The target is copper resistance protein C from Acinetobacter.

Target sequence: MTKSNKVFSRLKSVVLGAVIFASANSVFAHIQLESATPAINASVTTAPSNITLNFADEVMLMGVKVVDSQKNSIPVGYTMDHATKKSFDIPVSGLTQGKYMVGWSAMGKDGHSMKGTYIFTIESK

Starting nanobody, numbered sequentially rather than by an antibody scheme: QVQLQESGGGLVQAGGSLRLSCAASEHLSSFGVLGWFRQAPGKEREFVAAIRWSDGSTYYADSVKGRFTISRDNAKRTQYLQMSSLKPEDTAVYYCAADRDPNTVGLVDFFRYWGQGTQVTVSS

The predicted pose of the binder on its target:
């Protein structure tokens, strides 16, 4: 709900619509990657031994890949177990200085799927 | 060199059905995941369906659930996409894809092997 309604308000009428409105639509809008470690688009100076993916709601993580700037795939310690969770801890090894892309795909309990990519960078000290 | 070749595309009326086939140059058991993607004019290539080799789990884009079915036949080195209740919105070039990493489900940018595409046109 935008607050362009300047001429307003005693205040209460917008509250009515927003409360009812938010409960219906936000469920589907929150099937997203909420945070990660290393953080989305972050630069770090120490190569991580794990990637953590945190979703806004429980999902089944269907796919996850890590690739370097030359598009070589980095092995990850993830085996899909069909469990729905909000957080996934994914072992990685062999990361050196460079830019990495993380790709993920997930399916919500309602069967909707989402995908995304993000980067992180490992810098020299 | 891995080769994938689609067939079975064409023109069909809305409400109709088509079955797409994708022949591979090697046994499908060498792949961790098999899939289908599509690209409508002016749009990005989007996920349609996938099947994970190890357990046969299937995954579908919400827009095609209940209407499309992915399957595989290792003896024929062929995966299939059965499409029914077709809509004009399903008009696209359909691509089969495969990757050796079962963790690639739904990840259009990470599938290594692709077919040339087959046109599906659904008229109203």
């Amino acid at each position: 709900m935008t607050k362009s309604n300047k001429v307003f308000s005693r205040l209460k009428s917008v509250v009515l619509g927003a409360v009812i409105f938010a409960s219906a639509n936000s469920v589907f809008a929150h099937i997203q990657l909420e945070s990660a470690t290393p953080a989305i688009n972050a630069s770090v100076t120490t190569a991580p031994s794990n990637i953590t993916l945190n979703f806004a709601d429980e999902v089944m993580l269907m796919g996850v890949k890590v690739v370097d700037s030359q598009k070589n795939s980095i092995p990850v310690g993830y085996t899909m177990d069909h469990a729905t969770k909000k957080s996934f801890d994914i072992p990685v090894s062999g990361l050196t200085q460079g830019k990495y892309m993380v790709g993920w795909s997930a399916m919500g309990k309602d069967g909707h799927s989402m995908k995304g990519t993000y980067i992180f960078t490992i810098e020299s000290k | 060199q891995v080769q994938l070749q689609e067939s079975g595309g064409g023109l069909v009326q809305a409400g109709g059905s088509l079955r797409l086939s994708c022949a591979a140059s090697e046994h499908l058991s060498s792949f961790g995941v098999l899939g289908w993607f599509r690209q409508a004019p002016g749009k990005e290539r989007e996920f349609v369906a996938a099947i994970r080799w190890s357990d046969g789990s299937t995954y579908y884009a919400d827009s095609v659930k209940g209407r499309f079915t992915i399957s595989r036949d290792n003896a024929k080195r062929t995966q299939y996409l059965q499409m029914s209740s077709l809509k004009p919105e399903d008009t696209a070039v359909y691509y089969c894809a495969a990757d050796r990493d079962p963790n690639t489900v739904g990840l259009v940018d990470f599938f290594r092997y692709w077919g040339q595409g087959t046109q599906v046109t659904v008229s109203s």

All structures and binding outcomes described here were computed, not measured.

Our calculations indicated that Arg52Tyr, in the binder's CDR2, disfavored complex formation. Arg52 had hydrogen-bonded to the backbone of target Met62 and rested against target Met80. The variant could not be placed reliably, but a rigid ring plausibly failed to reach the backbone as the long, flexible arginine had. The starting design remained the parent sequence.

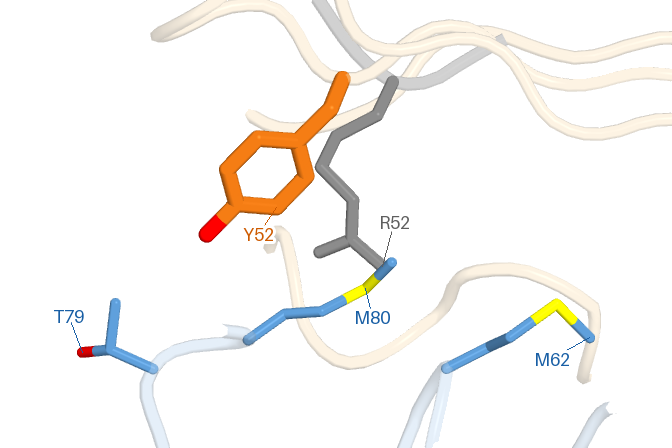
Arg52Tyr, with the old side chain in gray, the new one in orange, and target Met62, Thr79 and Met80 in blue. The close-ups each come from a single predicted structure, whose polar contacts are dashed; the text follows the consensus of the predictions, so the two can differ.

Asn103Asp+Thr104Glu+Leu107Arg, in CDR3, seemed to leave predicted affinity far lower. Asn103 had hydrogen-bonded to the backbones of target Val64 and Tyr78, Thr104 had touched target Lys65, and Leu107 had covered a strand patch formed by target Gly63, Val64, Lys65, Gly103, Trp104 and Ser105. No dependable pose emerged. Burying three new charges was probably costly, though their effects could not be separated.

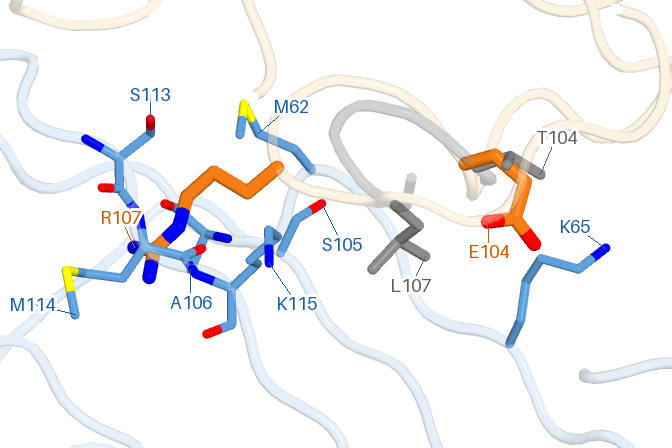
Leu107Arg and Thr104Glu laid onto the parent pose, near target Met62, Lys65, Ser105 and Lys115.

For Asp55Gly+Ser57Thr+Leu107Val, the prediction was greatly reduced binding. In CDR2, Asp55 and Ser57 had both hydrogen-bonded to target His82. Glycine removed one of those side chains, while valine shortened the binder's reach toward the strand patch. Either could have mattered, and the variant's placement was too uncertain to decide.

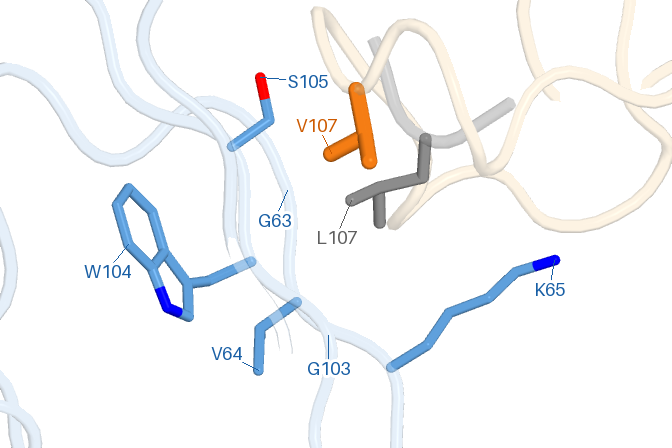
Leu107Val beside target Gly63, Val64, Lys65, Gly103, Trp104 and Ser105.

Calculations indicated that Leu107Gln alone strongly disfavored the complex. No clear binding arrangement remained. Glutamine is close to leucine in size, so the likely problem was a polar amide losing its water without finding suitable partners on the target's strands.

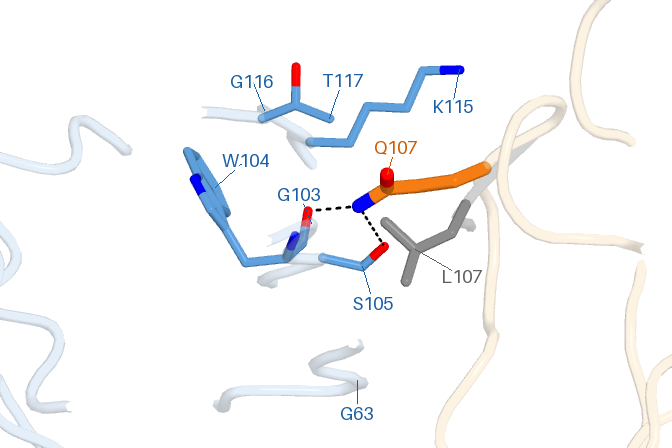
Leu107Gln with target Gly63, Gly103, Trp104, Ser105 and Lys115.

Tyr59Asn appeared to leave modelled affinity lower. This CDR2 tyrosine had lain among target Met60, Met62, Met80 and Met107, whose flexible, sulfur-containing side chains suit an aromatic ring. A small polar asparagine presumably could not cover them, although its own contacts were unresolved.

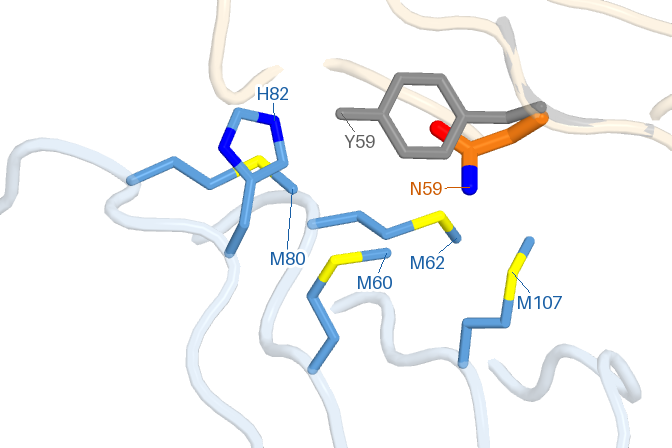
Tyr59Asn laid onto the parent pose, among target Met60, Met62, Met80, His82 and Met107.

Next came Asp55Gly+Val108Ser+Arg112Asn, with a prediction of essentially unchanged binding. Gly55 gave up the hydrogen bond to target His82, which binder Tyr59 now contacted. In CDR3, position 108 only grazed target Lys115 before and after, and position 112 had no lasting contact. The Asp55 bond thus looked dispensable, but the variant was not carried forward.

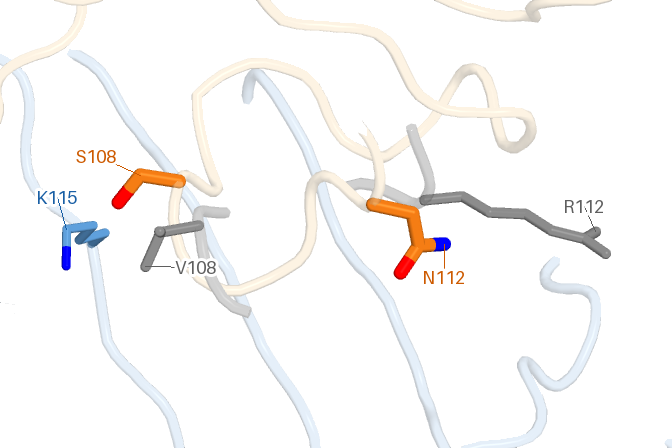
Val108Ser and Arg112Asn, shown with target Lys115.

According to the calculations, Leu107Tyr strongly disfavored complex formation. Leucine's packing on the strands gave way to an uncertain pose, perhaps because the larger ring did not fit. Every variant with arginine, valine, glutamine or tyrosine here had fared much worse, suggesting that both leucine's shape and its nonpolar character mattered.

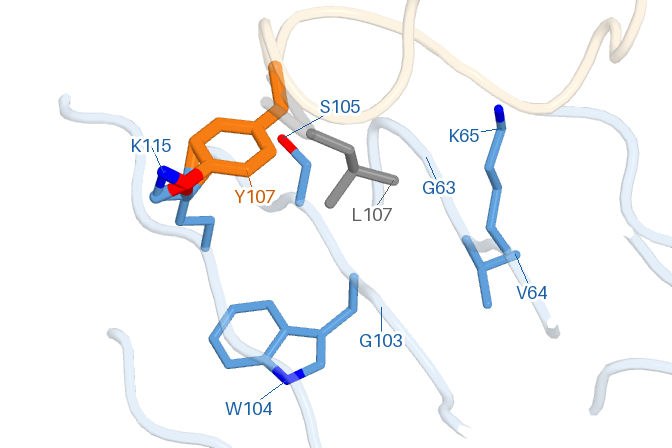
Leu107Tyr with target Gly63, Val64, Lys65, Trp104, Ser105 and Lys115.

Thr104Ile seemed to leave predicted affinity higher, and this variant became the parent sequence. Both residues lay against target Lys65. Isoleucine keeps threonine's branching but replaces its hydroxyl with hydrocarbon, which may better suit the nonpolar stem of the lysine. Elsewhere, binder Tyr59 gained contact with target His82, while target Lys65 lost its salt bridge to binder Asp99 and its contact with binder Leu107. The contacts alone therefore did not explain the gain.

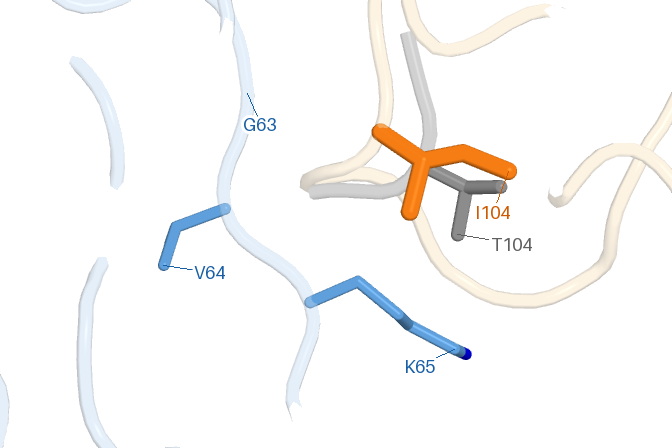
Thr104Ile beside target Gly63, Val64 and Lys65.

For Tyr59Glu, the predicted result was much weaker binding. Tyrosine had contacted target Met60, Met62 and His82; glutamate touched Met62 and Met80 and hydrogen-bonded to His82. The new bond apparently could not repay the loss of the ring and the placement of a charge among methionines.

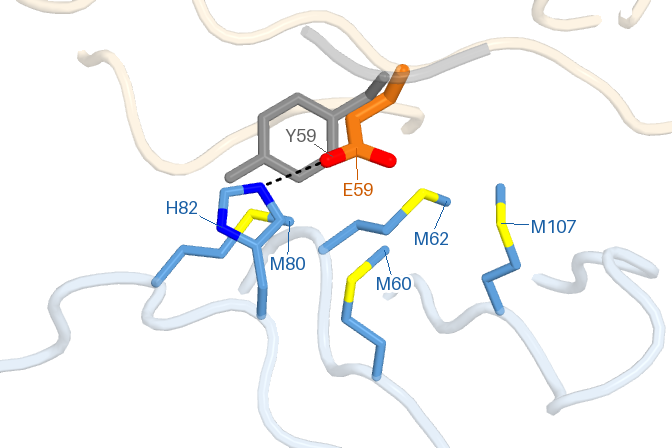
Tyr59Glu among target Met60, Met62, Met80, His82 and Met107.

Our calculations indicated that Ile104Thr+Phe111Tyr+Arg112Asn strongly disfavored association. The variant, which had no reliable pose, undid the favorable mutation beside target Lys65. Neither Phe111 nor Arg112 had consistently touched the target, so the contacts could not account for any further cost from those positions.

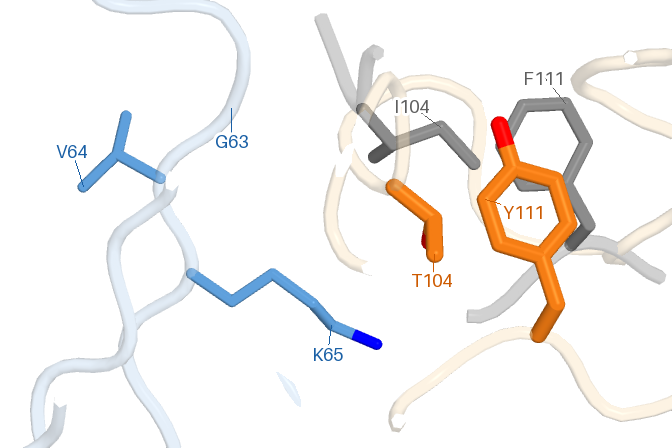
Ile104Thr and Phe111Tyr, shown with target Gly63, Val64 and Lys65.

Asp101Lys+Asn103Ala+Ile104Glu appeared to leave computed affinity far lower. Asp101 had formed a salt bridge with target Lys65, which a lysine would tend to repel. Alanine removed the amide that had bonded to the backbone of target Tyr78, and glutamate put a charge in place of isoleucine's hydrocarbon. Each was a plausible cause, but none was isolated and the new contacts could not be established.

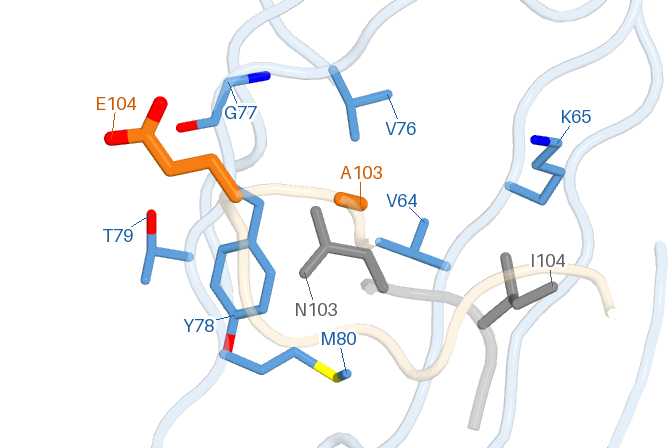
Asn103Ala and Ile104Glu laid onto the parent pose, near target Val64, Lys65, Tyr78 and Met80.

With Asn103Tyr, the prediction was sharply reduced binding. Tyrosine kept the main-chain hydrogen bond with target Val64 and the contact with target Met80, but lost the bond to the backbone of target Tyr78. This suggested that the site needed a compact, well-placed amide more than added bulk.

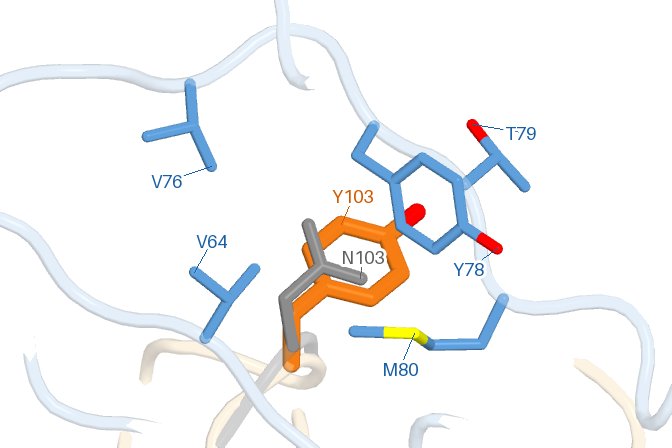
Asn103Tyr with target Val64, Val76, Tyr78, Thr79 and Met80.

The calculations showed Asp55Gly+Ile104Thr+Phe111Tyr disfavoring the complex. Thr104 still touched target Lys65, binder Leu107 regained contact with that lysine, and positions 55 and 111 had no persistent partners before or after. The decline was consistent with a preference for isoleucine at 104, though the other mutations may have contributed.

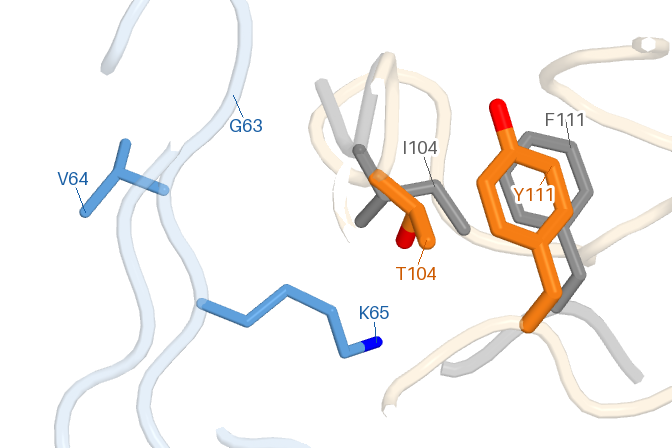
Ile104Thr and Phe111Tyr, with target Gly63, Val64 and Lys65 in view.

Ser57Gly+Tyr59Phe+Val105Ser seemed to leave predicted affinity much lower, and the Thr104Ile design remained the parent sequence. Ser57 had only brushed target His82, whereas binder Val105 had packed against target Met62 and made a backbone hydrogen bond to target Ser105. Losing valine's nonpolar surface or the Tyr59 hydroxyl might have been responsible, as might a looser CDR2, but no trustworthy pose was available to distinguish them.

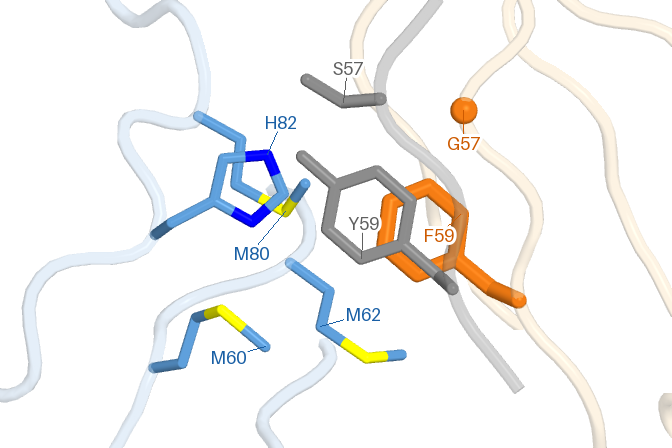
Tyr59Phe and Ser57Gly near target Met60, Met62, Met80 and His82.

For Asp55Gly+Pro102Asn+Phe111Trp, the prediction was greatly enhanced binding, and the mutations were kept. Their own contacts explained little: Asn102 merely grazed target Tyr78, where proline had made no steady contact, and positions 55 and 111 still lacked lasting partners. Instead, the pose shifted. Binder Tyr59 left target Met60 and His82 for Ser105 and Ala106, hydrogen-bonding to the latter's backbone, and binder Asp62 lost contact with target Gly111. Removing proline may have freed CDR3 to rearrange, but no variant tested that mutation alone.

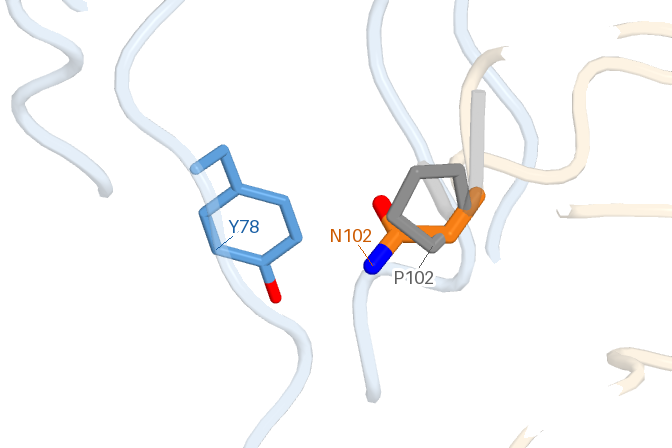
Pro102Asn beside target Tyr78.

The best design overall carried Asp55Gly+Pro102Asn+Thr104Ile+Phe111Trp. Its interface was confidently modelled, and its predicted binding was far better than that of the starting nanobody.

Final sequence: QVQLQESGGGLVQAGGSLRLSCAASEHLSSFGVLGWFRQAPGKEREFVAAIRWSGGSTYYADSVKGRFTISRDNAKRTQYLQMSSLKPEDTAVYYCAADRDNNIVGLVDFWRYWGQGTQVTVSS

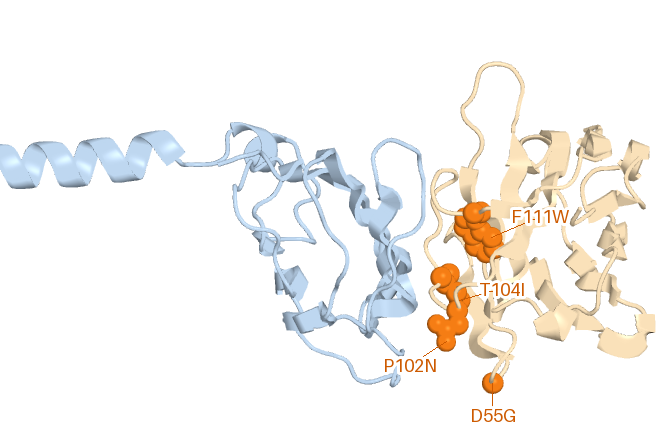
The final complex, with the target in pale blue, the binder in pale orange, and side chains that differ from the start as orange spheres.

The predictions favored a binder that covered the target's strands with nonpolar CDR3 side chains and hydrogen-bonded to their backbone. In the final model, binder Ile104 lay against target Met62, and binder Val105 occupied the patch around target Gly63 and Trp104. Leu107 had moved from there to target Lys115 and Gly116, while Phe110 covered target Lys65, Val67 and Met101. Around this core, the small amide residue Asn103 bonded to the backbones of target Val64 and Tyr78, and binder Asp99 and Asp109 formed salt bridges with target Lys65 and Lys71, although neither acid nor Phe110 was tested by mutation.

Outside CDR3, the models favored a long arginine at 52 against target Met80 and an aromatic tyrosine at 59 against target Met62. Binder framework residues Tyr60, Asp62 and Lys65 added hydrogen bonds to target Ser113. The predictions argued against small polar or acidic residues at 59, tyrosine at 52 or 103, polar or bulky replacements for Leu107, and several new charges at once in the middle of CDR3. Positions 55, 102 and 111, which made little or no contact in the final design, offered room for change.